Client: The target is a universal stress protein from Sulfobacillus.

Target sequence: MEPVVVEVKSLLKSGVSLFGHMMKTVDALKPGQSLIVKSTFNPRPLIGHMKRKGYQVTQERIGKQYVTTFRPGEPAVKGGAAQDGRPDRPIEGPEHYLDNRGLLPPEPMQRTLALLQEVPEGHVVVIHNDRVPVFLLGQLDDEQIPYEIIPQADESAMVRILKTHDLSV

Starting minibinder: MRRRRPGALTEEERADDVLFWVEYFEYFLERGEEPEGSFDEHLFMIKFKIKRLGGEAFRENYERFKRVKEEYERRKAQ

Here is the predicted structure of the unmutated complex.
């Protein structure tokens, strides 16, 4: 069955209710039909929304585009060859530890971004959060800042972030 | 080594990203539904992303964001 393909740039030019249009497209998907979204940025909010609807999500970067594929209910082989994979390079450097557990949003993210601004390039920020900080990680992806996630037994997460450059433009 | 970093957003791409986040926020606010995460976390991310824009993209996104933020705050204070 042919997937539905959406170009986000075209929808943005329409100027109104982009996310509403996306939801109508999702509702019109036939059983077993996939959705492919092409965008020049990582569509984080849509990914979260579609996961809640039971979609499996895979993403690849092709040139300057993100190609995000949503497949209904199918078990995905996550991680492929990088299942046990670390970043291509080990994250090493002087560490700065920040414990964000027990804090309410958006405080953990504010503290983490502030610390990332303060530390020198080549240093590592290590955070301990109540859960994986999906929005922060999306921003790090957009900035191409390397990180690794170390899940904890208690559903908390540790994230090691290598400051390779300032977060400003 | 290549000069351009794969995945780094341009100014235009950052503006499109901000608009998408604002539209997401508006969608859930209008419906009275909580988004994934929280409205407060979304507001922080939008504000953070907008500060990195310049020129006309900043003006357009800031005005829209301001209206959405005011509506959210009014609703919170009920």
């Amino acid at each position: 069955m042919e997937p539905v393909v959406v170009e986000v740039k075209s929808l943005l030019k329409s100027g109104v209710s982009l996310f509403g249009h996306m939801m109508k497209t999702v509702d019109a998907l036939k059983p077993g039909q996939s959705l492919i979204v092409k965008s020049t940025f990582n569509p984080r909010p849509l990914i979260g929304h579609m996961k809640r609807k039971g979609y499996q999500v895979t993403q690849e970067r092709i040139g300057k585009q993100y190609v995000t594929t949503f497949r209904p209910g199918e078990p995905a082989v996550k991680g492929g060859a990088a299942q046990d994979g670390r970043p291509d390079r080990p994250i090493e450097g002087p560490e700065h530890y920040l414990d964000n557990r027990g804090l309410l949003p958006p405080e953990p993210m504010q503290r983490t971004l502030a610390l990332l601004q303060e530390v020198p390039e080549g240093h590592v920020v290590v955070i301990h959060n109540d859960r994986v900080p999906v929005f922060l990680l999306g921003q790090l992806d957009d900035e191409q800042i390397p990180y690794e996630i170390i899940p904890q037994a208690d559903e908390s997460a540790m994230v090691r972030i290598l400051k390779t450059h300032d977060l400003s433009v | 080594m290549r000069r351009r970093r794969p995945g780094a957003l341009t100014e235009e791409e950052r503006a499109d990203d901000v608009l998408f986040w604002v539209e997401y926020f508006e969608y859930f606010l209008e419906r009275g539904e909580e988004p994934e995460g929280s409205f407060d976390e979304h507001l922080f991310m939008i504000k953070f992303k907008i500060k990195r824009l310049g020129g006309e993209a900043f003006r357009e996104n800031y005005e829209r964001f301001k209206r959405v933020k005011e509506e959210y705050e009014r609703r919170k204070a009920q």

Consultant: All structures and changes in binding here are predictions, not measurements.

Client: The first mutant is R52A. In helix 2, binder R52 forms a salt bridge with target E143, hydrogen-bonds to the L167 backbone and touches S168. What happens?

Consultant: Predicted binding is about the same, so the starting design remains the incumbent, our best so far. Alanine keeps only the S168 contact, while binder F48 and K51 reach target V169, perhaps offsetting the loss.

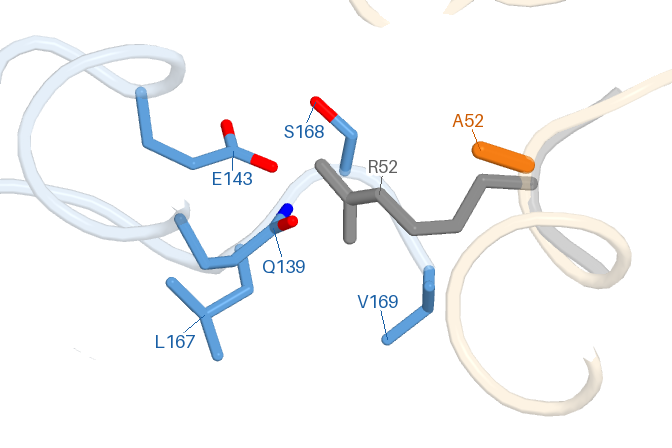
R52A near target E143, L167 and S168, with the old side chain gray, the new one orange and target residues blue. Here and below, any dashes link polar atoms that lie close in one sampled model; the text counts only contacts that most of the models share.

Client: What about H42L/K51V, also in helix 2? H42 rests on target F135, while K51 has no lasting target contact.

Consultant: This mutant is predicted to bind better and becomes the incumbent. L42 still meets F135, and V51 stays off the target. Leucine may suit the aromatic ring better than polar histidine does, but neither swap can be credited alone.

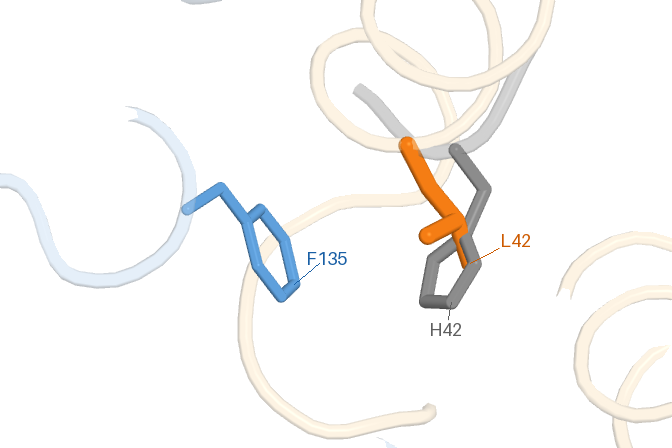
H42L beside target F135.

Client: And E41D? Binder E41 also lies against target F135.

Consultant: It comes out level in the prediction and is not kept. The shorter aspartate touches target P105, M109 and F135, but an acid probably gains little from such nonpolar neighbours.

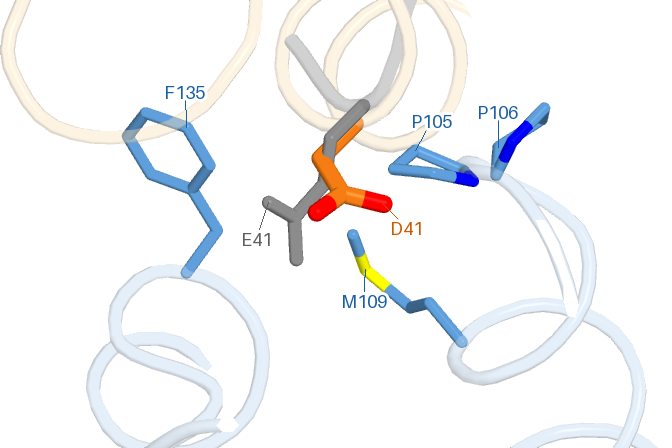
E41D among target P105, M109 and F135.

Client: In helix 1, binder L19 only grazes target L12. How does L19F fare?

Consultant: No real change is expected, and the incumbent stays. Phenylalanine settles against L12, which suggests that fuller contact there is worth little.

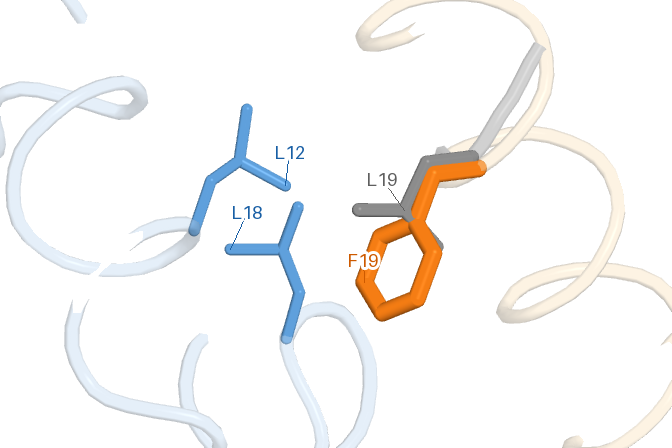
L19F near target L12 and L18.

Client: Further along that helix, Y27 lies on target F19 and M23. What does Y27P do?

Consultant: It is expected to hurt badly and is dropped. The binder can no longer be placed reliably, so its contacts are unknown. Proline removes the aromatic ring and a backbone hydrogen-bond donor, probably disturbing both packing and helix.

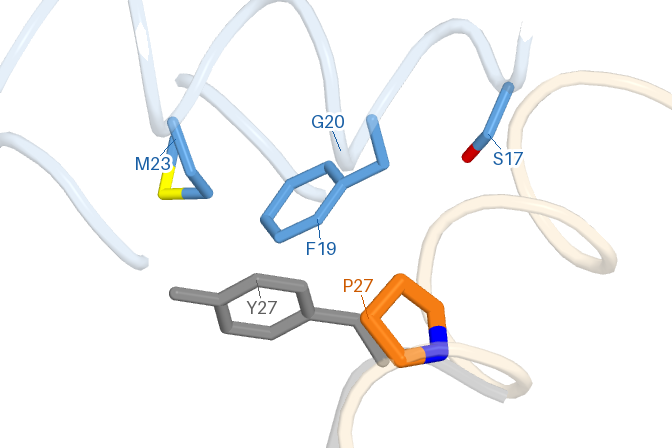
Y27P, overlaid on the incumbent's pose, near target F19, G20 and M23.

Client: How about E23D/K49E? Binder E23 touches target S17 and L18 and hydrogen-bonds to the backbone of L18 and F19. Binder K49 hydrogen-bonds to target Q139 and pairs with D142.

Consultant: The prediction is a tie, so neither swap is kept. D23 preserves the backbone bonds and adds a hydrogen bond to S17, while E49 loses the salt bridge and only brushes Q139. A gain and a loss may cancel, or both may be minor.

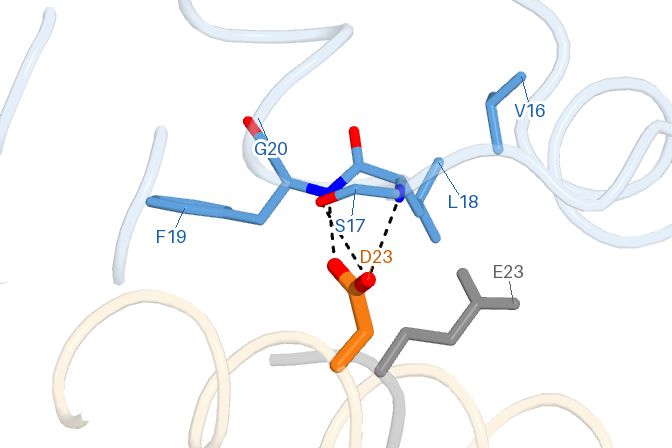
E23D beside target S17, L18 and F19.

Client: And E23P, replacing that same glutamate at target S17, L18 and F19?

Consultant: The modelled interface deteriorates, so E23 stays. The binder shifts, and proline only skims S17 and F19. It cannot supply those hydrogen bonds to the target backbone, and it probably strains helix 1 too.

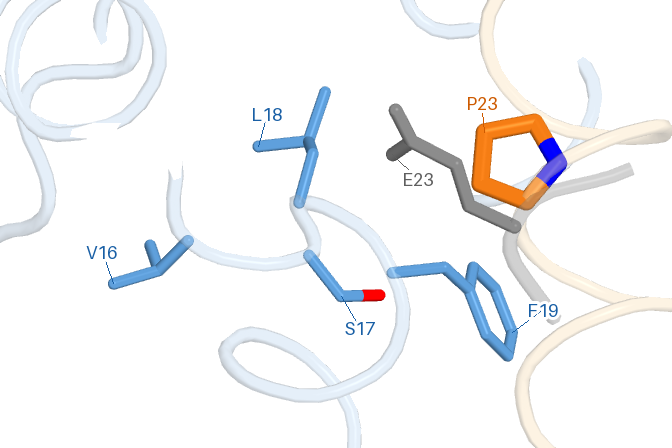
E23P near target S17, L18 and F19.

Client: What of Y27K, at the tyrosine covering target F19 and M23?

Consultant: That mutant is expected to be a weaker binder and is set aside. Lysine keeps F19 but loses M23, the binder moves, and its F20 slips off target F19 and P43. This hydrophobic patch seems to prefer a broad ring to a flexible, charged chain.

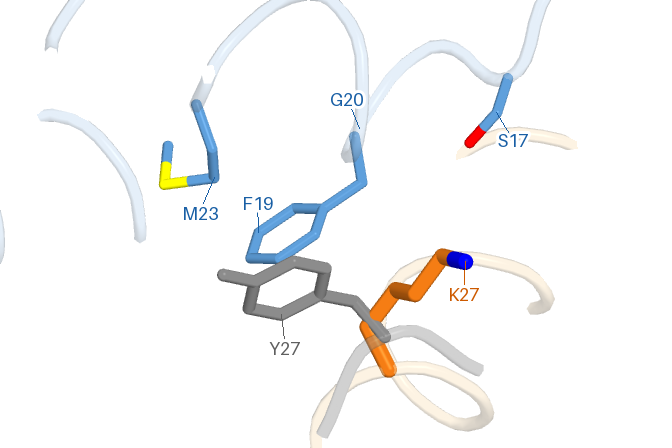
Y27K near target F19 and M23.

Client: What happens with D16S/E41D? Binder D16, in helix 1, touches target L12 and F41, and binder E41 touches target F135.

Consultant: Predicted binding holds steady, and the incumbent stands. S16 keeps only F41, while D41 again adds target P105 and M109. Neither position appears very sensitive to this shortening.

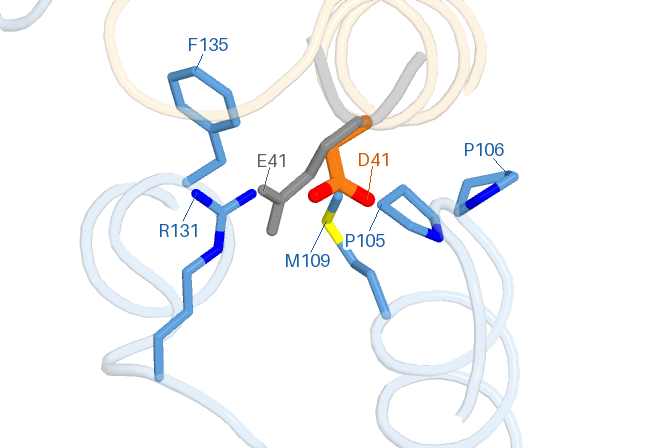
E41D with target P105, M109 and F135.

Client: Binder A8 sits in a loop with no stable target contact. Does A8H matter?

Consultant: It is expected to make little difference and is not adopted. Histidine finds no lasting partner either, which probably explains the tie.

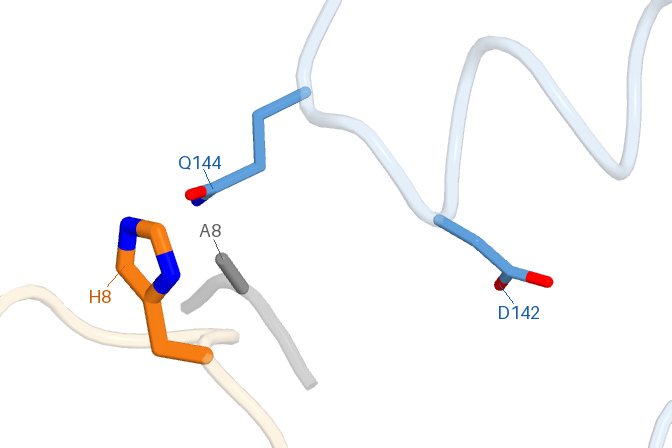
A8H near target D142 and Q144.

Client: In helix 2, M45 lies against target M109 and F135. What about M45Y?

Consultant: It comes out ahead in the prediction and joins the incumbent. Tyrosine keeps both contacts and also touches and hydrogen-bonds to target Q139. A ring with a polar tip plausibly suits this spot, where hydrophobic surface borders an amide.

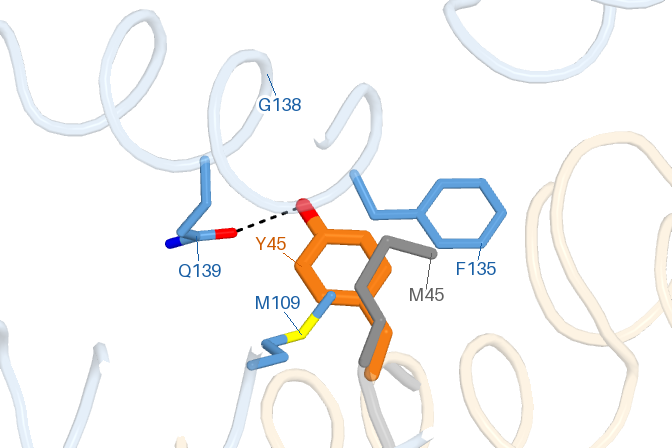
M45Y among target M109, F135 and Q139.

Client: And F65A? Binder F65, in helix 3, makes no persistent contact with the target.

Consultant: The swap is expected to help, so it is carried forward. A65 is also away from the interface. Elsewhere, binder R14 gains target D142 and binder F20 gains target M22, while other contacts go, including the salt bridge from binder E12 to target K9. The helices may settle differently, but the contacts give no clear explanation.

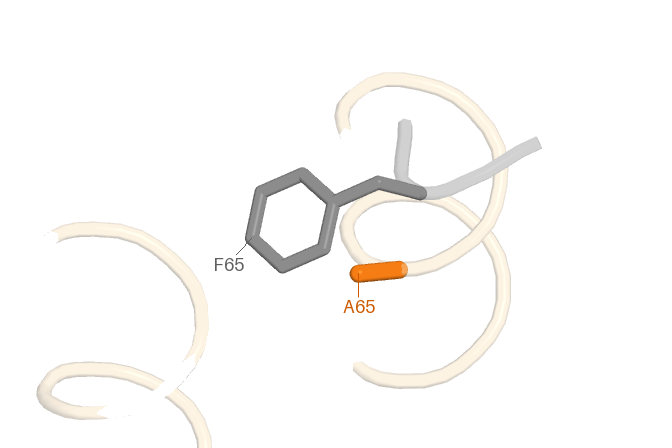
F65A, with the old binder overlaid on the new pose and no target residue close enough to draw.

Client: Binder F20, in helix 1, nestles among target L18, F19, M22, F41, P43, P45 and L46. How does F20Y do?

Consultant: It is predicted to bind worse, so F20 remains. Tyrosine holds all of those neighbours except M22. Its hydroxyl is probably costly to bury in so nonpolar a pocket.

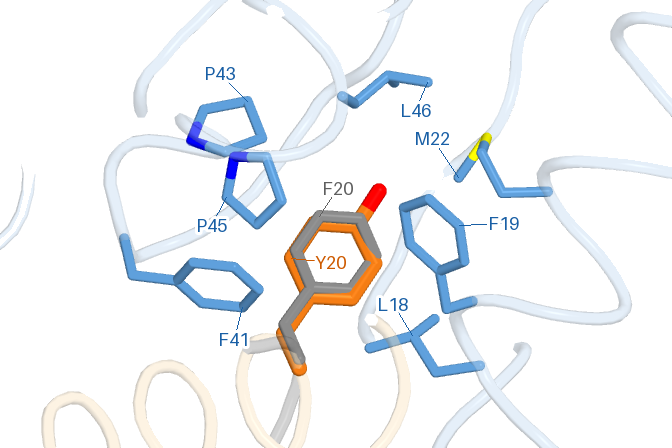
F20Y among target L18, F19, M22, F41, P43, P45 and L46.

Client: In the same helix, R14 touches target D142 and hydrogen-bonds to its backbone. What does R14Y change?

Consultant: The modelled interface is about as good as before, and the swap is left out. Tyrosine keeps both interactions and adds target V169, so arginine's charge seems dispensable here.

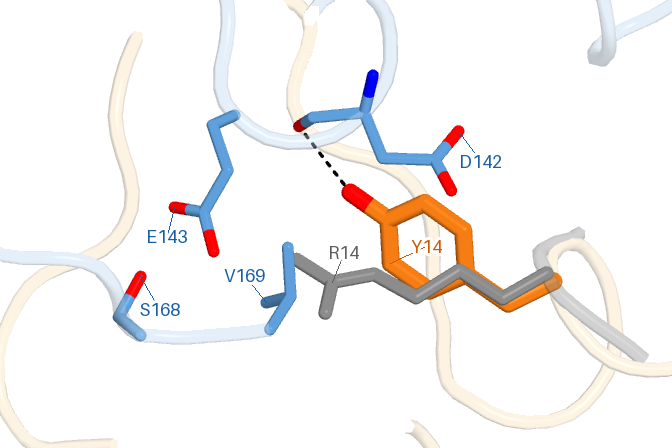
R14Y near target D142 and V169.

Client: How about E23Q/F44Y? Binder E23 holds the target backbone at L18 and F19, while F44, in helix 2, meets target P106, M109, Q110 and L113.

Consultant: The pair draws even in the prediction, leaving the incumbent in place. Q23 keeps the backbone bonds, suggesting that they matter more than charge. Y44 loses L113 but retains the rest. Their separate effects are unknown.

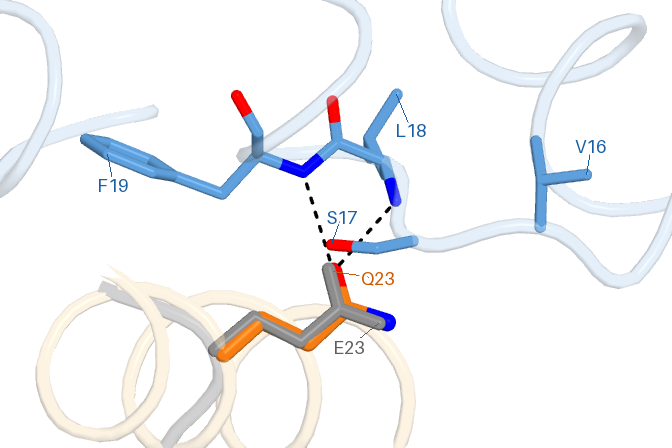
E23Q beside target S17, L18 and F19.

Client: And L42I, where the binder's leucine leans on target F135?

Consultant: This mutant comes out behind in the prediction and is discarded. Isoleucine still touches F135, but binder R5 and R14 lose their hydrogen bonds to target H165 and D142, and binder D17 sits near the like-charged D142. Branching next to the backbone may fit the helix less well, though the local contact does not explain the result.

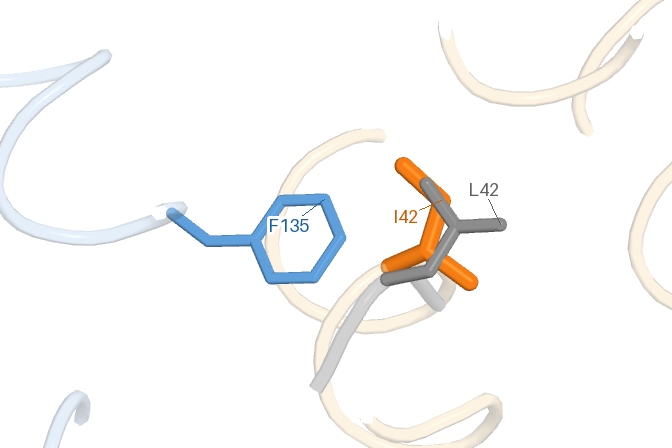
L42I beside target F135.

Client: Which design is best overall?

Consultant: The incumbent, carrying H42L/K51V/M45Y/F65A, which is predicted to bind far better than the start.

Final sequence: MRRRRPGALTEEERADDVLFWVEYFEYFLERGEEPEGSFDELLFYIKFKIVRLGGEAFRENYERAKRVKEEYERRKAQ

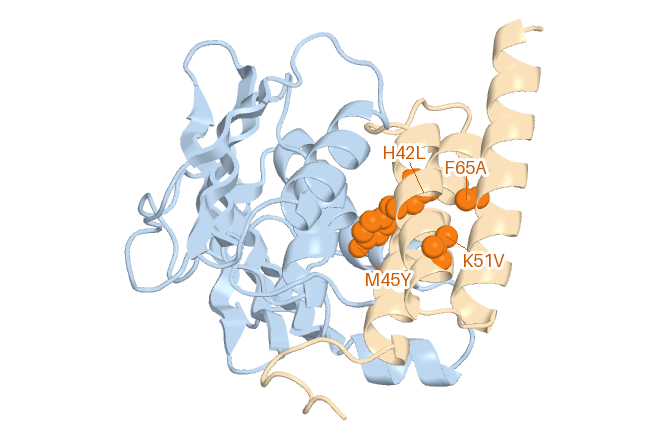
The whole final complex, with the target pale blue, the binder pale orange and side chains that differ from the start as orange spheres.

Client: So what does this target want from a binder?

Consultant: On binder helix 1, the predictions favor phenylalanine at 20 in the hydrophobic pocket and tyrosine at 27 over target F19 and M23. Position 23 suits a hydrogen-bond acceptor facing the target backbone at L18 and F19: glutamate or, judging from paired swaps, aspartate or glutamine.

On helix 2, they favor leucine at 42 against target F135, introduced together with valine at 51, and tyrosine at 45 across target F135 and Q139. Away from the interface, they prefer alanine to phenylalanine at 65. Extra contacts from binder positions 14, 19 and 41 bring no clear predicted gain. The modelled results argue against proline at 23 or 27, lysine at 27, a hydroxyl on the ring at 20 and isoleucine at 42.